The starting design is a nanobody that sits across the helices, strands and loops of its target, a PTS EIIA type-2 domain-containing protein.

Target: MKDEFIEKIEVSVTSQREAYHWLASSLYPGEEEKISILMEAFLMREQNGNIQIEEGIILPHIEHELITESKIIILYPQKTIIQWNEAIEQVDLILFVLLSPNETTEKKKKIANFMRCLADERFIQTLKKIRRDKR

Starting nanobody: QWQLVESGGGLVQAGGSLRLSCTASGFTVSDYPVGWYRQTAGNEREWVAFIYFGSLTDYADSVKGRFTISRDNAKNTVYLQMNSLKPEDTAVYYCAANDYHLYGKKTYWGQGTPVTVSS

Predicted starting complex, target first:
Amino acid sequence: MKDEFIEKIEVSVTSQREAYHWLASSLYPGEEEKISILMEAFLMREQNGNIQIEEGIILPHIEHELITESKIIILYPQKTIIQWNEAIEQVDLILFVLLSPNETTEKKKKIANFMRCLADERFIQTLKKIRRDKR
Amino acid sequence: QWQLVESGGGLVQAGGSLRLSCTASGFTVSDYPVGWYRQTAGNEREWVAFIYFGSLTDYADSVKGRFTISRDNAKNTVYLQMNSLKPEDTAVYYCAANDYHLYGKKTYWGQGTPVTVSS
């Protein structure tokens, strides 16, 4: 099942900076000022509160005017990212949740449902299982 | 320690309005999902409304269009504005917050604030 709203991808990124740069570059290829603004937005979110939802799994999520189309990007680093920041020692799975301020009610409901499902351990295990299959 | 304290419940006539407040301590309400459940005697808690991050909110079908969830970051407080109240909205309303942490998903609950809607 392919859902344009949710993208699952394996990427060779090795650090917090590389992961955020990859995401911002995928949205704004070659536009360094916009890339920098988005990376700062993710970093500010981490300073405001915990993004780790389970050992090895993080949930960077923002609402930002530079997000013109909301989406969920499930990023599987090719190798475990070591020492994402001072508090997060390992990252195996990155759940990017991007919200446009001008998003439709239908897409907002899909994002809200995804956020609600994250409280369900069975849903988390499903996401981990996909990683194993894609190896 | 995460704590949630509700207020604003009471007795109101059908068609009336109430605003519930949930003041949080130990965390910032804009960083985690915070919202409301309600419960009548002998029944399971019913999910009512949640505010997630940014402007992202969601509502149960039974309250959509009548209830509005919002937050005031300066007061670290989440509100549930309940309009056009019906007798079937009578319940104890619980504030809830989800803490995404290593030992599994945990929901923190307030002590509840009773709401009675008289016909």

Numbering is sequential along each chain, with no antibody scheme. In CDR2, Phe53 lies against the target's strands around His61, Val97 and Leu99, while binder Tyr52 and Leu56 rest on the helix bearing Ala112 and Met115. CDR1 hydrogen-bonds to target Arg45 and Asn50, CDR3 reaches target Ile53 and Leu118, and framework Asp58 forms a salt bridge with target Arg116. All structures and binding effects here are computed, and only experiments could confirm them.

## Step 1: Y100M

The computed effect of Y100M on binding is essentially nil, so the starting design stays. In CDR3, Tyr100 touches target Ile53 and Leu59 and hydrogen-bonds to the Met115 backbone. Methionine gives these up and leans on target Met115 and Leu118, perhaps a roughly even trade.

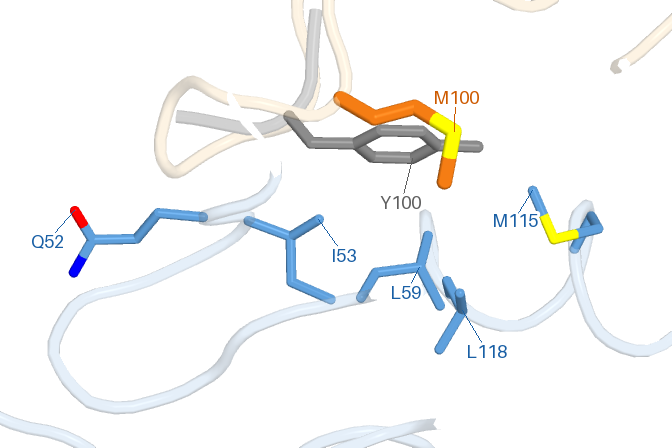
Y100M, with the old side chain gray, the new one orange, and target residues including Ile53, Leu59 and Met115 blue. Dashes in these pictures mark polar contacts in a single prediction; the text follows the consensus of the predictions, so the two can differ.

## Step 2: F53Y

The F53Y variant is modelled as a far worse binder than the start and is dropped. Binder Phe53 occupies a largely nonpolar patch that includes target Ile62, Val97, Leu99 and Ile111. Burying a hydroxyl there may be costly, though the variant has no reliable pose to check this against.

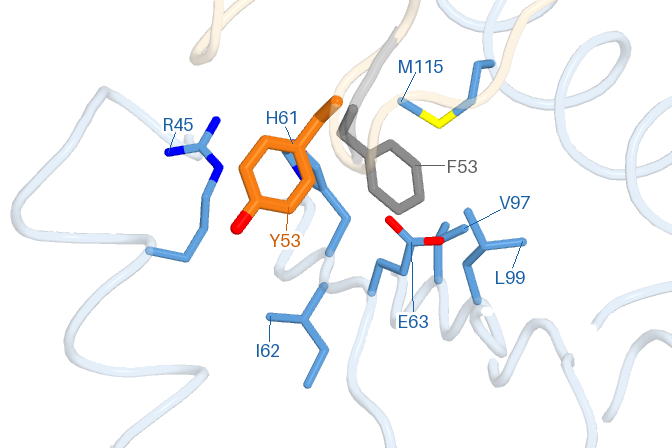
F53Y laid onto the earlier design's pose, near target His61, Val97 and Leu99.

## Step 3: K105S

With K105S, the nanobody is expected to grip about as well as before, and the start is retained. Lys105 in CDR3 contacts target Leu118 and Ala119 and pairs with Glu121, whereas serine only grazes Ala119. Binder Leu102 may compensate, gaining a backbone hydrogen bond with target Ile53 and a contact with Ile124.

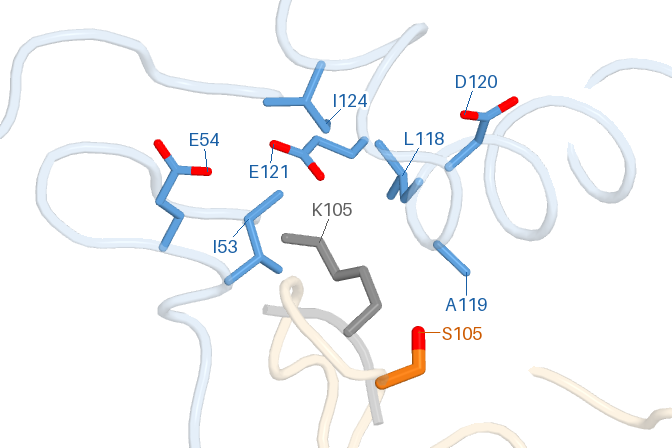
K105S beside target Leu118, Ala119 and Glu121.

## Step 4: Y52I

Y52I sharply diminishes predicted affinity and is set aside. The ring of binder Tyr52 lies on target Ala112 and Met115, and with isoleucine the nanobody cannot be placed with confidence. A shorter, branched side chain may be unable to cover that surface.

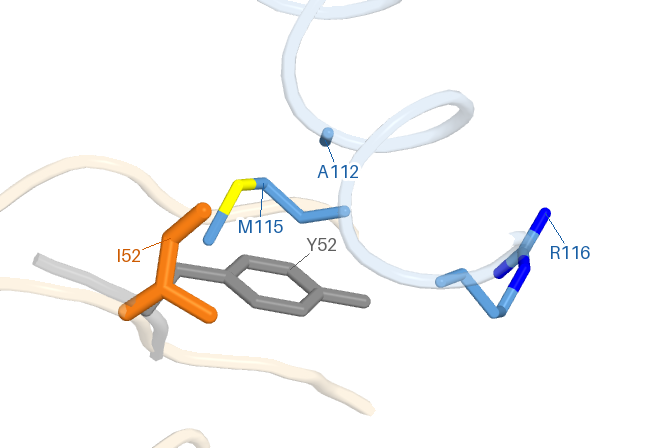
Y52I laid onto the earlier design's pose, with target Ala112, Met115 and Arg116.

## Step 5: L56I

L56I is predicted to benefit binding, and the variant becomes the best design so far. At this CDR2 position, isoleucine keeps leucine's contacts with target Lys108, Ile111 and Ala112 and adds Leu99 on the strand. Binder Ser55 loses its hydrogen bonds to target Glu63, so the better nonpolar fit appears to outweigh a polar loss.

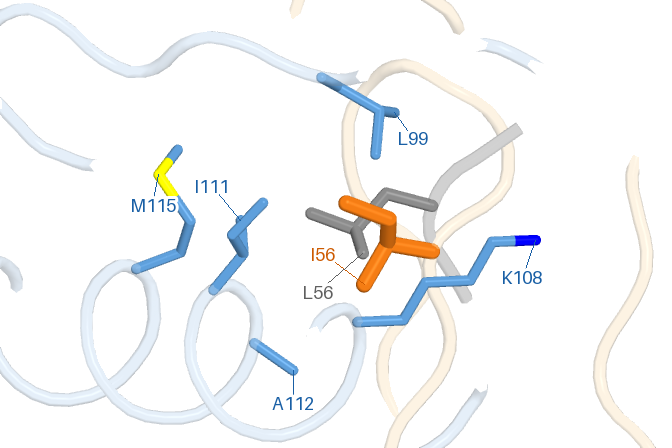
L56I among target Leu99, Lys108, Ile111 and Ala112.

## Step 6: D31G

The calculated effect of D31G on the L56I design is unfavorable, so aspartate stays. This CDR1 residue hydrogen-bonds to target Arg45 through its backbone, as glycine still does, and binder Ser55 even gains bonds to target Glu63 and Lys108. The contacts don't explain the decline; glycine may simply make the loop too flexible.

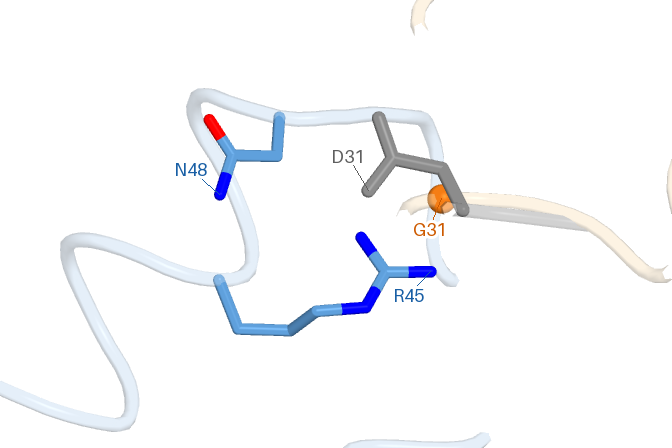
D31G next to target Arg45 and Asn48.

## Step 7: Y103N

In the prediction, Y103N looks like a worse binder than the best design so far, and it is not kept. Tyr103 in CDR3 rests against target Leu118 and Ala119 and hydrogen-bonds to the Met115 backbone. Asparagine makes no lasting contact, probably because it is too short to reach.

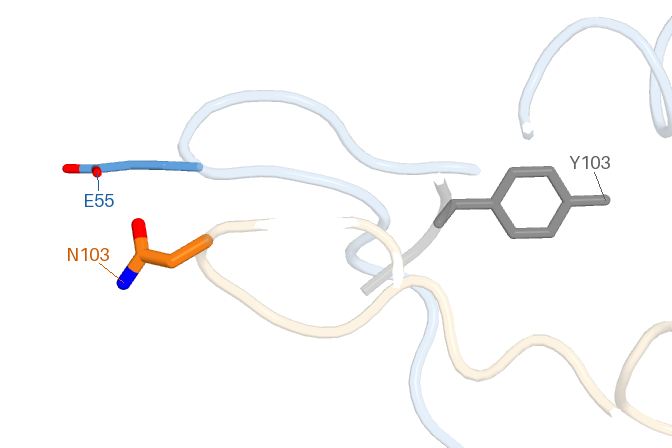
Y103N near target Glu55, with the old binder laid onto the new pose.

## Step 8: Y52W

With Y52W, the nanobody is predicted to grip better, and the mutation is carried forward alongside L56I. Where tyrosine touches target Ala112 and Met115, tryptophan spans Leu59, His61, Ile111 and Met115. Its neighbors adjust: binder Phe50 picks up target Ala112, and binder Phe53 lets go of target Ile111 and Met115. The larger ring seems to bridge helix and strand, which fits isoleucine's poor showing here.

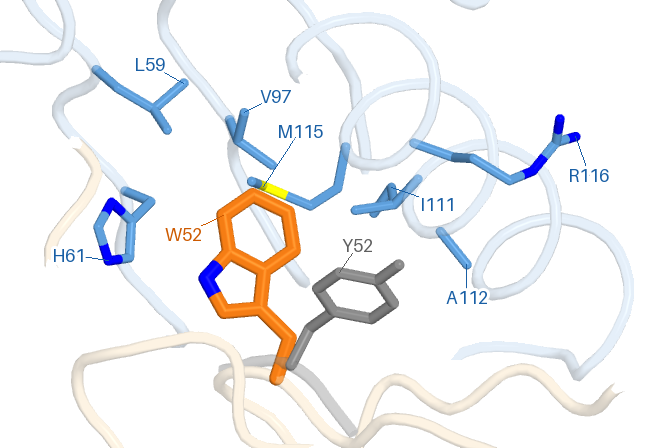
Y52W among target Leu59, His61, Ile111 and Met115.

## Step 9: D31L

D31L enhances modelled affinity, and the best design so far now carries it with Y52W and L56I. Leucine keeps the backbone hydrogen bond and packing with target Arg45 and adds contact with Asn48, although the backbone bond to His61 goes. Binder Tyr103 also loses a bond to the target's Leu118 backbone. Covering the helix surface apparently matters more here than offering the arginine a negative charge.

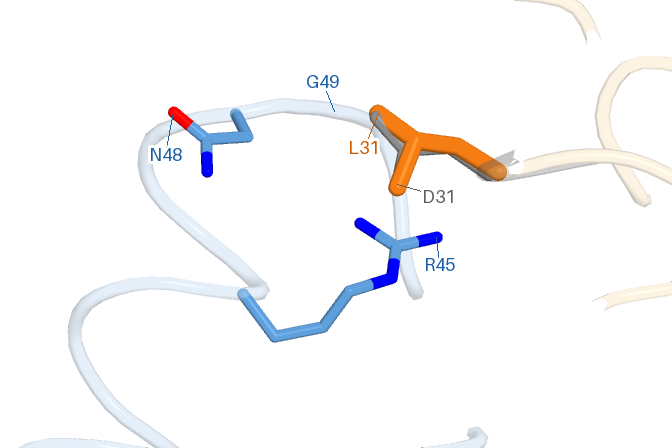
D31L against target Arg45, Asn48 and Gly49.

## Step 10: W52L

The computed effect of W52L is strongly unfavorable, so tryptophan remains. Leucine reaches only target Ala112 and Met115, giving up Leu59, His61 and Ile111, and binder Gly54 loses its hydrogen bond to target Lys108. As with isoleucine, being nonpolar seems insufficient without a broad aromatic ring.

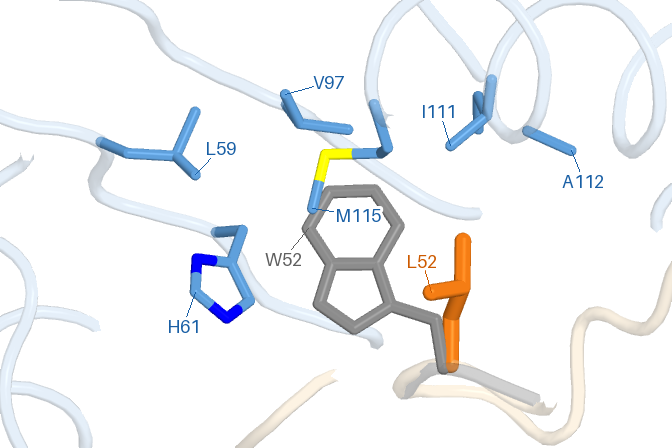
W52L with target Leu59, His61, Ala112 and Met115.

## Step 11: Y100W

The Y100W variant is predicted to bind far worse than the best design so far and is discarded. By now binder Tyr100 nestles against target Ile53, Leu59, His61 and Met115 and hydrogen-bonds to His61. Tryptophan loses His61 altogether, and binder Leu102 comes away from target Leu118 and Ala119. The extra bulk may displace CDR3, a cost that a regained salt bridge from binder Lys105 to target Glu121 does not appear to offset.

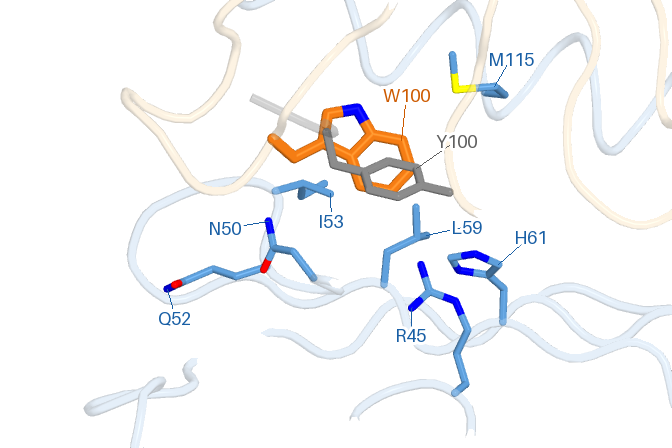
Y100W beside target Ile53, Leu59, His61 and Met115.

## Step 12: I56E

With I56E, the modelled grip is far weaker, and isoleucine stays. Glutamate abandons target Leu99, Lys108 and Ile111, touching only Lys109 and Ala112. The whole nanobody shifts, and framework Trp47 leaves target Arg116. Despite the nearby lysines, this spot probably needs a nonpolar group.

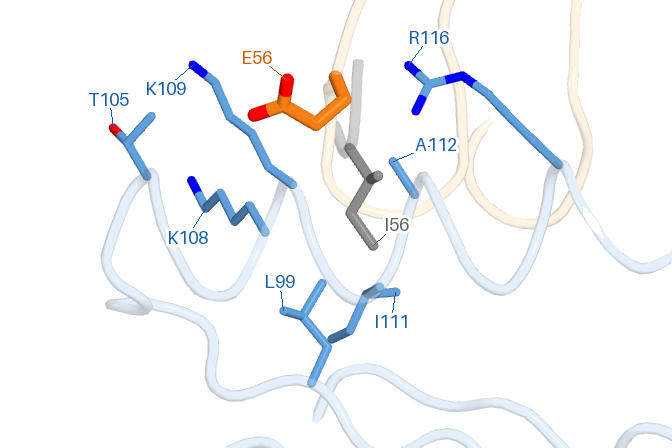
I56E near target Leu99, Lys108, Lys109 and Ala112.

## Step 13: P33E

P33E greatly reduces expected affinity and is not adopted. Pro33 in CDR1 sits against target Met115, and no dependable binding geometry emerges for the glutamate variant. Placing a charge against methionine could be the trouble, as could losing proline's rigidity.

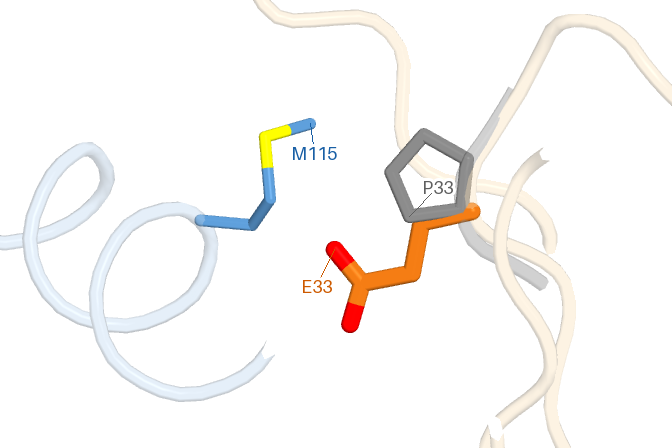
P33E with target Met115.

## Step 14: Y32W

Y32W is predicted to be very detrimental, so tyrosine is kept. In CDR1, Tyr32 lies on target Gly49 and hydrogen-bonds to the Asn50 backbone. Tryptophan holds only the Gly49 contact, and binder Leu31 loses its hold on target Arg45. Tyrosine's size and hydroxyl likely help seat this stretch of the loop.

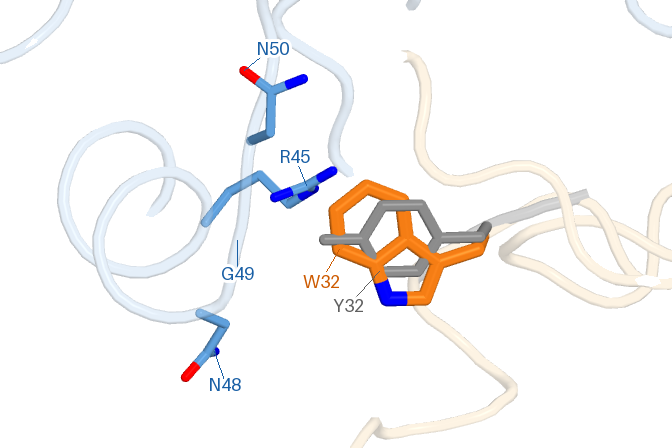
Y32W beside target Arg45, Gly49 and Asn50.

## Step 15: I56Y

The calculated effect of I56Y is a large loss of binding, and the mutation is dropped. Binder Ile56 fits between target Leu99 and the helix carrying Ile111, where tyrosine may be too bulky. The variant's placement is too uncertain to confirm that.

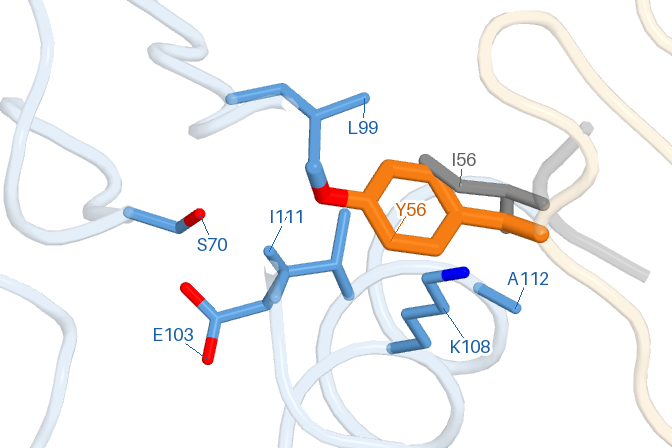
I56Y near target Leu99, Lys108, Ile111 and Ala112.

## Step 16: F53P

The F53P variant is computed to be a far poorer binder than the best design so far, which stands. Phenylalanine covers target His61, Ile62, Glu63, Val97 and Leu99, while proline, in a shifted pose, meets only Cys117. The binder's Leu31 and Trp47 also lose target Arg45 and Arg116, respectively. Removing the ring while constraining the backbone plausibly unseats CDR2.

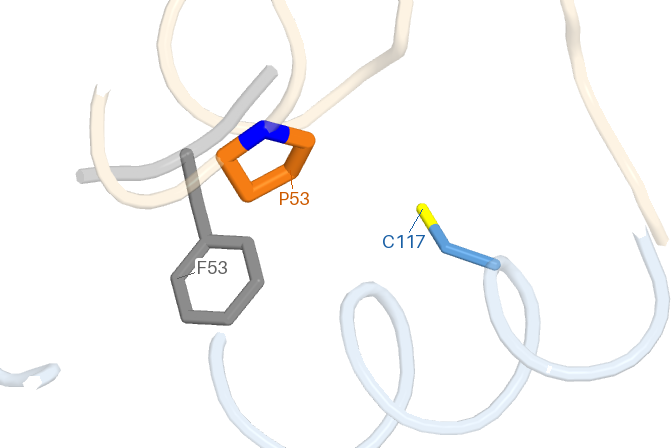
F53P and target Cys117, with the old binder laid onto the new pose.

## Step 17: G54E

With G54E, the nanobody is expected to hold the target much less well, so glycine stays. The backbone of Gly54 in CDR2 hydrogen-bonds to target Lys108. Glutamate loses that bond and lies against target Glu63, while binder Tyr100 loses its bond to target His61. Repulsion between the acids and strain in the turn could both contribute.

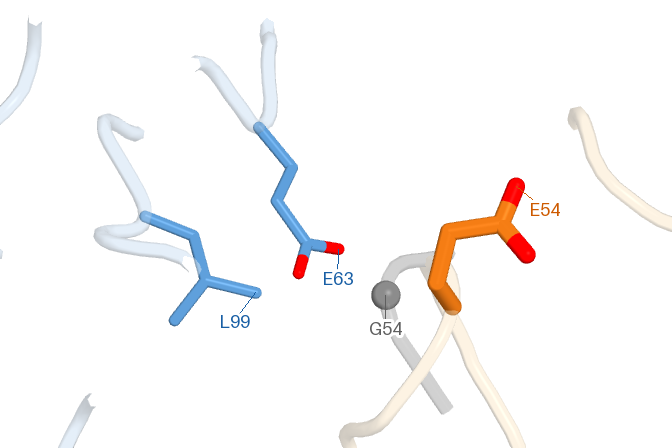
G54E next to target Glu63 and Leu99.

## Step 18: Y100F

Y100F lowers predicted affinity and is not carried forward. Phenylalanine preserves the packing against target Ile53, Leu59, His61 and Met115 but cannot hydrogen-bond to His61, which suggests that the hydroxyl contributes. That bond is absent from the starting design, which may be why methionine is tolerated there.

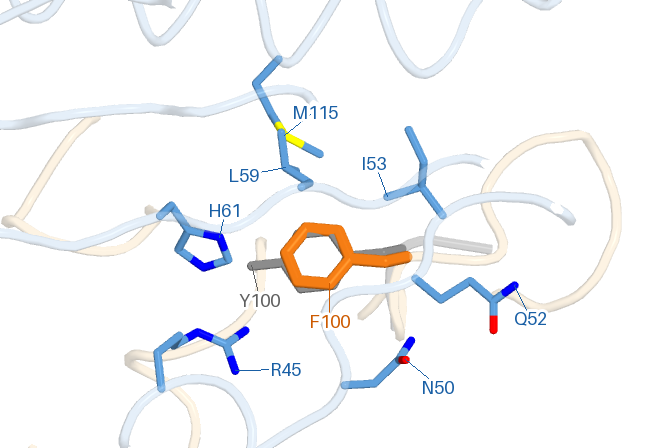
Y100F among target Ile53, Leu59, His61 and Met115.

## The resulting design

The best design overall carries D31L, Y52W and L56I. It is predicted to bind far better than the start, and its interface is modelled with confidence.

Final nanobody: QWQLVESGGGLVQAGGSLRLSCTASGFTVSLYPVGWYRQTAGNEREWVAFIWFGSITDYADSVKGRFTISRDNAKNTVYLQMNSLKPEDTAVYYCAANDYHLYGKKTYWGQGTPVTVSS

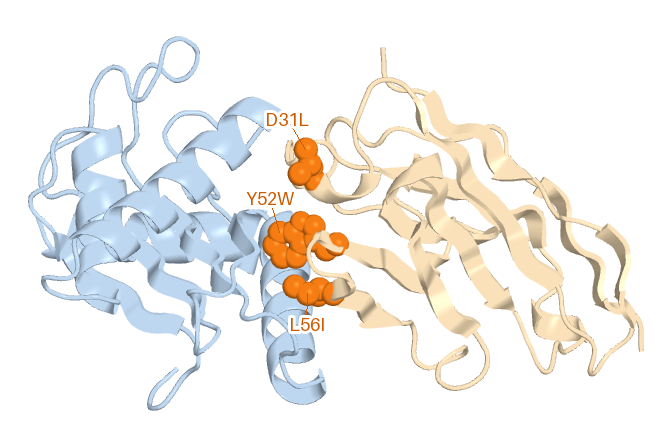
The whole final complex, with the target pale blue, the binder pale orange and the side chains that differ from the start as orange spheres.

## What this target wants

The predictions favor a closely fitted, nonpolar CDR2 where the target's strands meet the helix carrying Ile111 and Met115. On the binder, that means a broad aromatic at position 52, with tryptophan the best of those tried, phenylalanine at 53, glycine at 54 and a compact, branched isoleucine at 56.

Around this core, they favor leucine at binder position 31 against target Arg45 and Asn48, and proline at 33 against target Met115. The binder's tyrosines at 32, 100 and 103 each combine packing with a hydrogen bond, to target Asn50, His61 and Glu54 respectively. The salt bridge from binder Lys105 appears dispensable, at least in the starting design.

The models argue against glutamate at binder positions 33, 54 or 56, aliphatic side chains at 52, proline at 53, glycine at 31 and a short polar residue at 103. Larger is not generally better either: tyrosine at 53 or 56 and tryptophan at 32 or 100 all carry a heavy predicted cost.